User: What surface of the target, a HicB family protein from Negativicutes, does this antibody Fv cover?

Target: MKEDLQYYMSLPYREVIEADPSGGFVGHIAELPGCITQAETKTALLDLLDDAKEEWLAAALEDGVAIPEPARAEDYSGRFNLRLPKSLHKDLALTAKMEGVSLNQLAMCLIAGGLKASAAKQ

Starting Fv: VH: QVQLVQSGAEVKKPGSSVKVSCKASGGTRSSAAISWVRQAPGQGLEYLGEVYPRNGGTNYNKKFKGRVTITADKSTSTAYMELSSLRSEDTAVYYCAREADGYDFSPRDLAYWGQGTMVTVSS VL: DVVMTQSPLSLPVTLGQPASISCRSSQSLVGIQDITFLNWFQQRPGQSPRRLIYKASNRASGVPDRFSGSGSGTDFTLKISRVEAEDVGVYYCMQNRGLQVTFGQGTKLEIK

This is the structural model for those sequences.
């Protein structure tokens, strides 16, 4: 009885919802294989998906099956090494100086903006 | 372990309605949907629709929408299928079926089946 | 609606020999989580259907290992490695990819 149902129910599992081409909506818990359901409306789907998650976890705990846990921000250091062409490095440094921010602050802002733009294109 | 027990055979006249019951017992998934499937004599299987007992949500085969109503009574663990405006081609065995238990399920996977209810429509 | 087409519709088999039933869907049955929403059912004479295979290749509990399912996308096969007398009946494929469940026409397996 290391981890109980309440522990897993408290984890930030990702609920994913998609419109189905054949009608209605399909939903699943991204980290839980086979934890899926469907409904005609998003509201009904969220309700059913919460039930499916709880029952999936309860059954997996009873059978002793390994239960995946969602990724957490604390699993990342926030640091990585970046190599740039010299001309891009110069442009970044000069822009940061002109805007009165550190090179790191400007890079972080541009990365956040780029990720946002990339997600919107999908 | 999961058991589905259906109501008895019915003989009906054209234009009337029939309501078949399906009592579920056993299993661990209280949210598992109950579906209805019919089989005309000598024919294949035809899906009618489903109900989720916990919240009453339904999904119907478009062919039968408007004539079929599927409901559930949580207090008795019983699902019902009502088919209205009966015709002779509605003569069939009507089965209830339930989604799988455990963590290896999918929507409408029809893992467990009732014994079937013969409905005969004749004048 | 997804049309499920089985072949053959009638399958006479000698006792102890292998049997193979084909099922084709008009659309891919692969959906969310890369799951293939294809099932096989057996209906013995006078009985309710019984699920044999789910998610294309998984045997349901209590189903003998002589039954196996395979295939992907739109083409699927149920195999019986050695047919026994108790295998007489009608076999159906079924898709549950979306809200509109559909069955194949059925394949009647007989011992010749």
């Amino acid at each position: 009885m290391k981890e109980d149902l309440q522990y897993y129910m408290s984890l930030p599992y990702r609920e994913v919802i998609e419109a189905d081409p054949s009608g209605g909506f399909v939903g699943h818990i991204a980290e839980l294989p086979g934890c899926i359901t469907q409904a005609e409306t998003k509201t009904a789907l969220l309700d059913l998906l919460d039930d499916a998650k709880e029952e999936w976890l309860a059954a997996a705990l009873e059978d002793g099956v390994a239960i995946p846990e969602p990724a957490r921000a604390e699993d990342y250091s926030g640091r990585f090494n970046l190599r740039l062409p010299k001309s891009l490095h110069k442009d970044l440094a000069l822009t940061a100086k002109m805007e009165g921010v550190s090179l790191n602050q400007l890079a972080m802002c541009l990365i956040a903006g780029g990720l946002k733009a990339s997600a919107a294109k999908q | 372990q999961v058991q589905l027990v259906q109501s008895g055979a019915e003989v009906k006249k054209p234009g009337s309605s029939v309501k078949v019951s399906c009592k579920a017992s056993g299993g661990t998934r209280s949210s598992a949907a109950i579906s209805w499937v019919r089989q005309a004599p000598g024919q294949g299987l035809e899906y009618l629709g489903e109900v989720y007992p916990r919240n009453g949500g339904t999904n119907y085969n478009k062919k039968f929408k408007g004539r079929v109503t599927i409901t559930a009574d949580k207090s008795t663990s019983t699902a019902y299928m009502e088919l209205s405006s009966l015709r002779s081609e509605d003569t069939a065995v009507y089965y209830c079926a339930r989604e799988a238990d455990g963590y290896d399920f999918s929507p409408r996977d029809l893992a467990y089946w009732g014994q079937g209810t013969m409905v005969t429509v004749s004048s | 609606d997804v049309v499920m087409t089985q072949s053959p519709l009638s399958l006479p088999v000698t006792l102890g020999q292998p049997a193979s039933i084909s099922c084709r869907s008009s659309q891919s049955l692969v959906g969310i989580q890369d799951i293939t929403f294809l099932n096989w059912f057996q209906q013995r004479p006078g009985q309710s259907p019984r699920r044999l295979i789910y998610k294309a290749s998984n045997r349901a509990s209590g189903v003998p290992d002589r039954f196996s399912g395979s295939g992907s996308g739109t083409d699927f096969t149920l195999k019986i490695s050695r047919v026994e007398a108790e295998d007489v009946g009608v076999y159906y494929c079924m898709q549950n990819r979306g809200l509109q469940v559909t069955f194949g026409q059925g394949t009647k397996l007989e011992i010749k």

Reply: It covers an acidic helix running from Asp47 to Asp63, and neighbouring strands bearing Val26, His28, Ile36 and Gln38. Target residues have no prefix, while H: and L: mark the binder's heavy and light chains, each numbered sequentially. None of these binders has been made or assayed, so structures and outcomes alike are computed.

User: H:Arg29 forms a salt bridge with Glu55, and L:Ile32 rests against Val26, His28 and Ile36. Before I order H:R29H with L:I32E, does the pair hurt binding?

Reply: Yes, predicted binding suffers badly. The variant cannot be placed reliably on the target, so there are no new contacts to read. A charge in the largely nonpolar site of L:Ile32 and the loss of a salt bridge are both plausible causes, and they cannot be separated here.

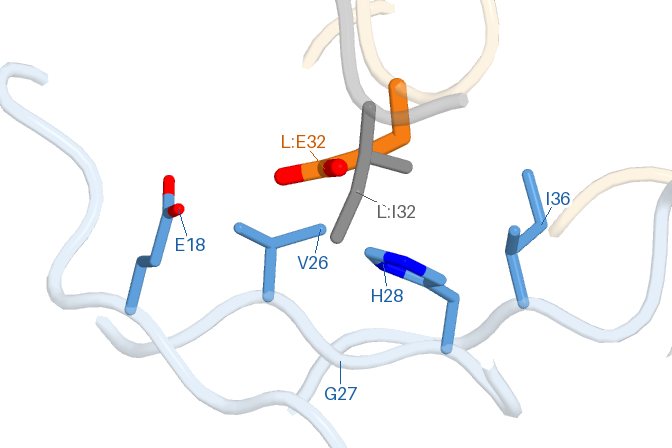
L:I32E beside Val26, His28 and Ile36, with the old side chain gray, the new one orange and target residues blue. Each close-up shows one of several predicted models, with close polar atoms joined by dashes; the description keeps to bonds found in a majority of the models.

User: H:Tyr103, in CDR-H3, lies against Trp56, Ala59, Ala60, Asp63 and Val65, and its backbone hydrogen-bonds to Trp56. Where does H:Y103R land relative to the start?

Reply: Above it in predicted binding, so it becomes the incumbent, the design that new mutations build on. Arginine still touches Trp56, Ala59 and Ala60 and adds a salt bridge to Asp63. Its long stem probably substitutes for the ring while its tip pairs with the acid. Elsewhere, H:Arg29 switches from Glu55 to Asp51.

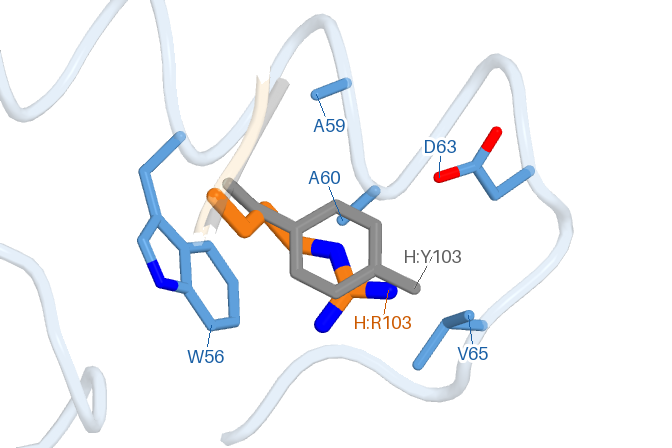
H:Y103R among Trp56, Ala59, Ala60, Asp63 and Val65.

User: H:Ser106 only grazes Ile36. My budget is for variants that improve binding. Does H:S106V qualify?

Reply: It doesn't; predicted binding is flat. Valine also just brushes Ile36, apparently burying too little surface to matter.

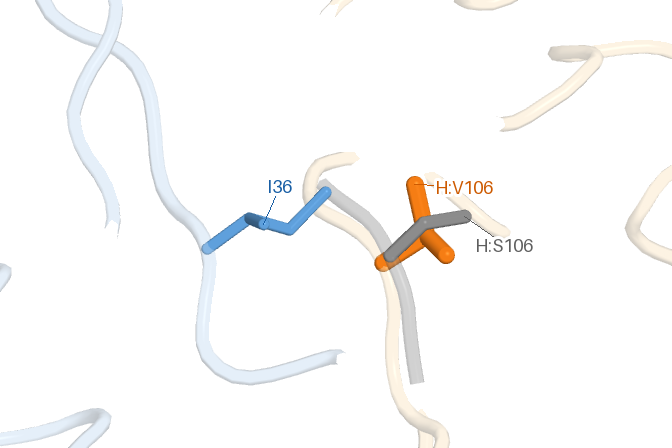
H:S106V next to Ile36.

User: H:Tyr52 leans on Leu48, and L:Gly98 scarcely reaches Ser22 and Gln38. Before H:Y52H with L:G98T goes on the order sheet, does it hurt?

Reply: No, it is actually predicted to help, and both mutations join the incumbent. Histidine keeps the Leu48 contact, while threonine settles against Ser22. Filling the space beside glycine may explain the gain, but neither mutation is seen alone.

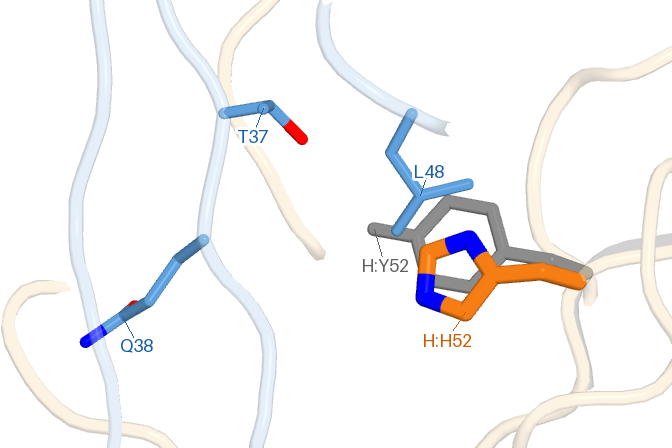
H:Y52H with Thr37, Gln38 and Leu48.

User: L:Ile32 now nestles against Val26, Gly27, His28 and Ile36. Where does L:I32F land relative to the incumbent?

Reply: Far below it, by prediction. Phenylalanine keeps His28 and Ile36 but loses Val26 and Gly27, and neighbouring L:Gln33 loses its close fit to His28 and Ile36. The ring seems too bulky for this site, nonpolar though it is.

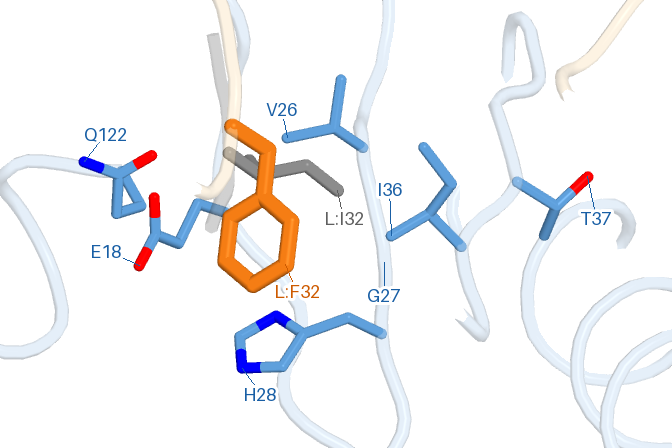
L:I32F near Val26, Gly27, His28 and Ile36.

User: H:Phe105 touches Ala52 and Glu55. Does H:F105L earn a place in a budget for improvements only?

Reply: It doesn't; computed binding is about level. Leucine keeps Ala52, gives up Glu55 and makes a backbone-to-backbone hydrogen bond with Gly34. An aromatic ring appears unnecessary here.

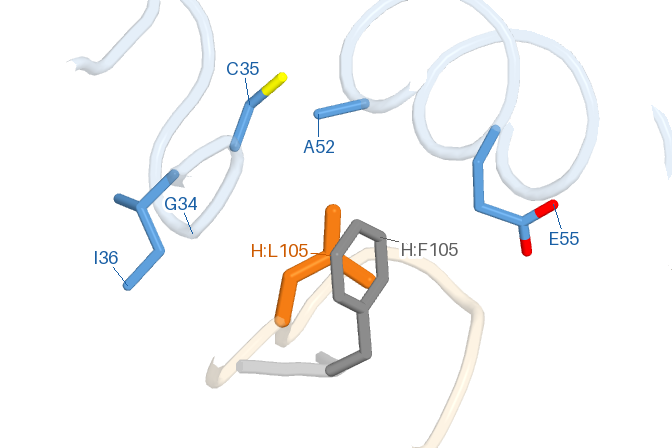
H:F105L with Gly34, Ala52 and Glu55.

User: H:Ser31, in CDR-H1, hydrogen-bonds to Asp51. Before I order H:S31R, does it harm binding?

Reply: No, it is predicted to be essentially neutral, and serine stays. Arginine forms a salt bridge to Asp51, but H:Arg29 loses its own to that residue and H:Arg54 loses one to Asp47. The new charge seems merely to redistribute the pairings.

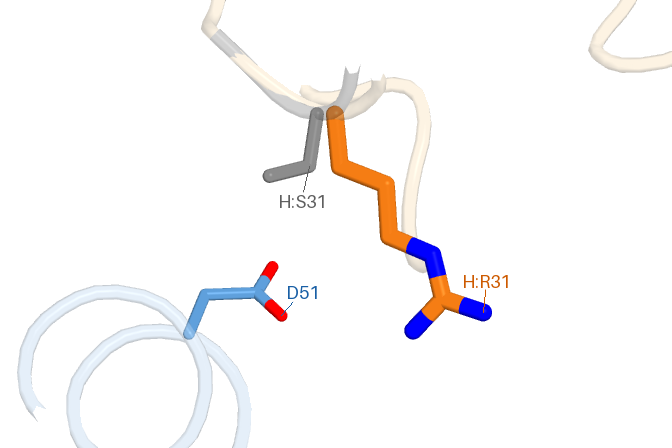
H:S31R beside Asp51.

User: H:Asn55, in CDR-H2, hydrogen-bonds to Asp47. Where does H:N55R stand against the incumbent?

Reply: Above it in the predictions, and it is carried forward. Arginine lies along Asp47, hydrogen-bonds to its backbone and forms salt bridges with Asp47 and Asp51, while H:Arg29 returns to Glu55. Reach and charge probably both count, since these aspartates sit a helical turn apart.

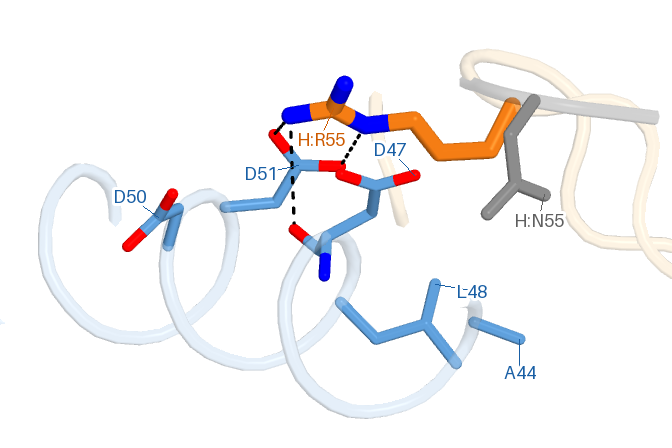
H:N55R with Asp47, Leu48, Asp50 and Asp51.

User: H:Arg54 pairs with Asp51, Glu54 and Glu55. I can only pay for gains, so does H:R54K qualify?

Reply: It doesn't; expected binding is flat. Lysine retains only the Asp51 pairing, which suggests that a positive charge near that residue supplies most of this position's value.

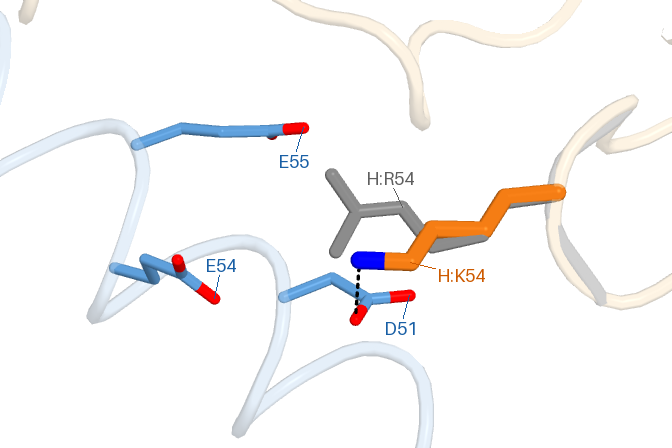
H:R54K facing Asp51, Glu54 and Glu55.

User: H:His52 sits against Leu48. Before I list H:H52R for ordering, does it hurt?

Reply: No, modelled binding hardly moves, and histidine stays. Arginine also rests on Leu48 and finds no salt bridge, so its charge probably goes unused.

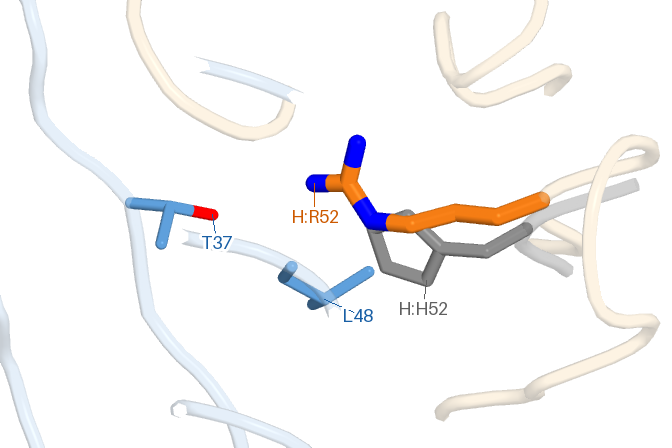
H:H52R near Thr37 and Leu48.

User: Back to H:Arg54 and its bridges to Asp51, Glu54 and Glu55. Where does H:R54Y land?

Reply: Below the incumbent in predicted binding. Tyrosine makes no lasting contact with the target. Since lysine is tolerated, the missing positive charge is the likely cause.

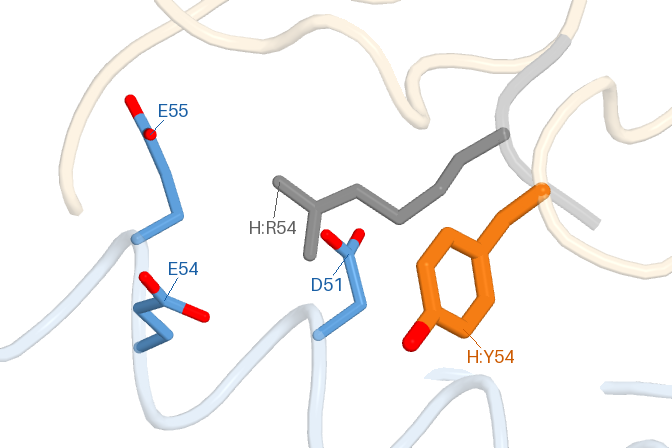
H:R54Y with Asp51, Glu54 and Glu55.

User: H:Ser106 skims Ile36. L:Gln33 touches His28 and Ile36, and hydrogen-bonds to His28 and the backbone of Ile29, Leu32 and Gly34. Does H:S106N with L:Q33Y qualify for my budget?

Reply: It doesn't; predicted binding drops steeply. Tyrosine keeps only the Ile36 contact, asparagine has no stable partner, and H:Pro107 comes away from Ile36 and Gln38. The likelier culprit is the loss of glutamine's amide, which both donates and accepts hydrogen bonds, although H:S106N may contribute.

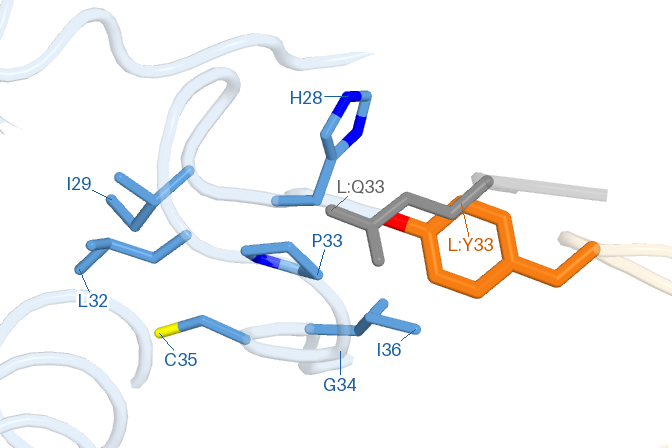
L:Q33Y beside His28, Ile29, Leu32, Gly34 and Ile36.

User: H:Ser31 now touches Asp51 and hydrogen-bonds to Glu55 through both backbone and side chain. Before I order H:S31D, does it hurt?

Reply: Yes, binding is predicted to suffer. Aspartate stays against Asp51 but loses the bonds to Glu55, and the H:Arg29 salt bridge goes too. Repulsion from the acidic helix would explain why serine and arginine fit here while aspartate does not.

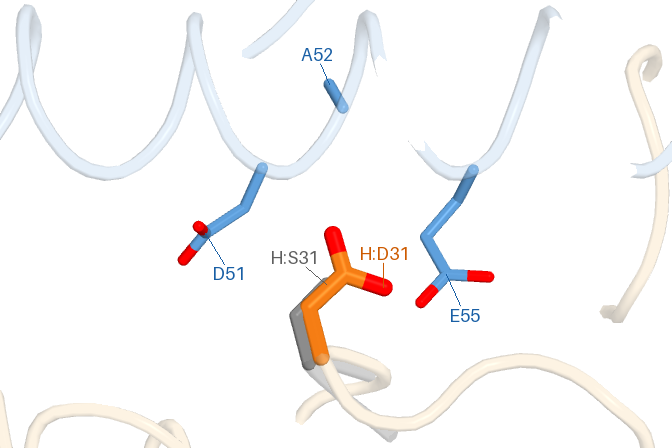
H:S31D near Asp51, Ala52 and Glu55.

User: L:Leu99, in CDR-L3, spans Gln38, Ala39 and Glu40. Where does L:L99V land relative to the incumbent?

Reply: Below it, as computed. Valine reaches only Gln38, and L:Thr98 loses touch with Ser22. The shorter side chain probably cannot cover this stretch.

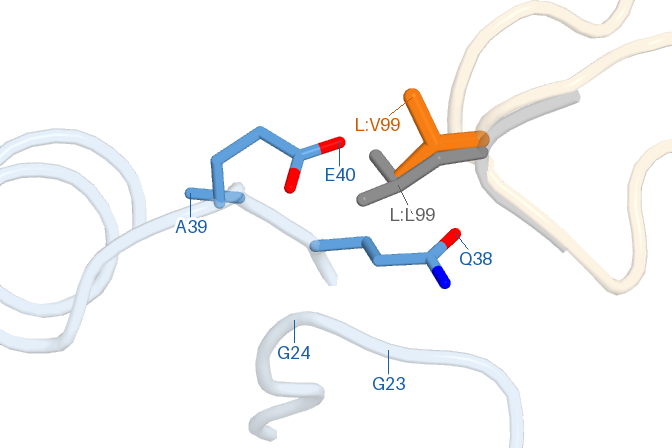
L:L99V along Gln38, Ala39 and Glu40.

User: H:Arg55 bridges Asp47 and Asp51. With money only for improvements, should I include H:R55Y?

Reply: No; predicted binding goes down. Tyrosine lies against Asp47 and Leu48 without salt bridges, CDR-H1 loses contacts, and H:Asp101 ends up near the like-charged Glu55. Ring contact seems a poor substitute for charge pairing here.

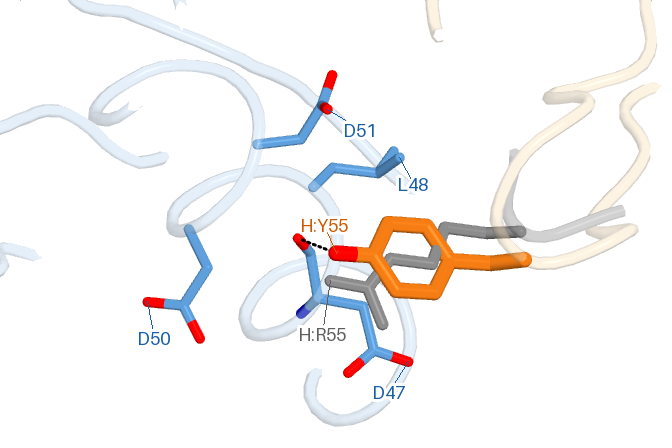
H:R55Y with Asp47, Leu48, Asp50 and Asp51.

User: H:Ser106 still makes only glancing contact with Ile36. Before I order H:S106T, does it hurt?

Reply: No, the prediction is essentially neutral, and serine stays. Threonine fits more closely against Ile36, but H:Phe105 loses Ala52, so the effects may cancel.

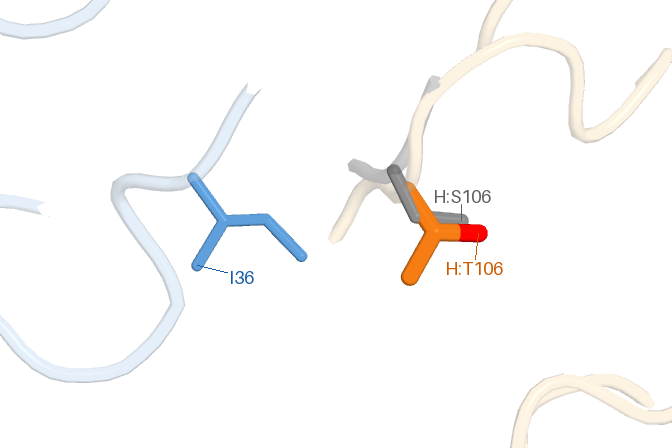
H:S106T next to Ile36.

User: Which design comes out best overall?

Reply: The one carrying H:Y52H, H:N55R, H:Y103R and L:G98T. Its predicted binding is far better than the start's, and its interface is modelled with confidence.

Its sequence: VH: QVQLVQSGAEVKKPGSSVKVSCKASGGTRSSAAISWVRQAPGQGLEYLGEVHPRRGGTNYNKKFKGRVTITADKSTSTAYMELSSLRSEDTAVYYCAREADGRDFSPRDLAYWGQGTMVTVSS VL: DVVMTQSPLSLPVTLGQPASISCRSSQSLVGIQDITFLNWFQQRPGQSPRRLIYKASNRASGVPDRFSGSGSGTDFTLKISRVEAEDVGVYYCMQNRTLQVTFGQGTKLEIK

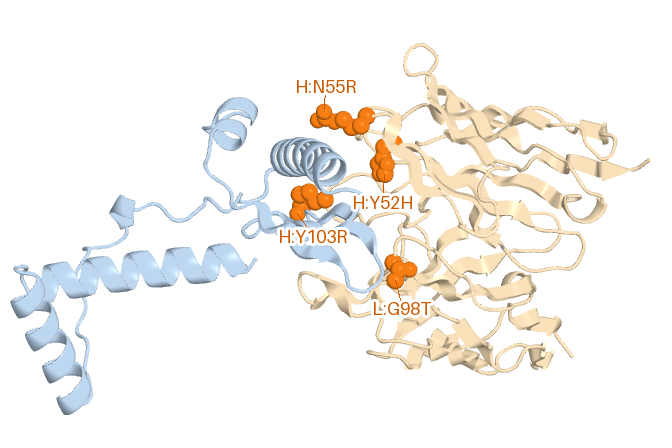
The whole final complex, with the target pale blue, the binder pale orange and side chains that differ from the start as orange spheres.

User: What does this target want from a binder?

Reply: Along the acidic helix, the predictions favor long, positive side chains that reach a carboxylate: arginine at H:55 for Asp47 and Asp51, arginine or lysine at H:54 for Asp51, and arginine at H:103 for Asp63. Further arginines at H:31 or H:52 add no predicted benefit. H:105 accepts phenylalanine or leucine, and H:106 accepts serine, threonine or valine.

Over the strands and adjoining loops, they favor a close fit: isoleucine at L:32, leucine at L:99 and, on the evidence of paired mutations only, hydrogen-bonding glutamine at L:33 and threonine at L:98 together with histidine at H:52. They argue against an acid at H:31, tyrosine in place of the charges at H:54 and H:55, a shorter side chain at L:99, and a bulky ring at L:32 or, probably, L:33.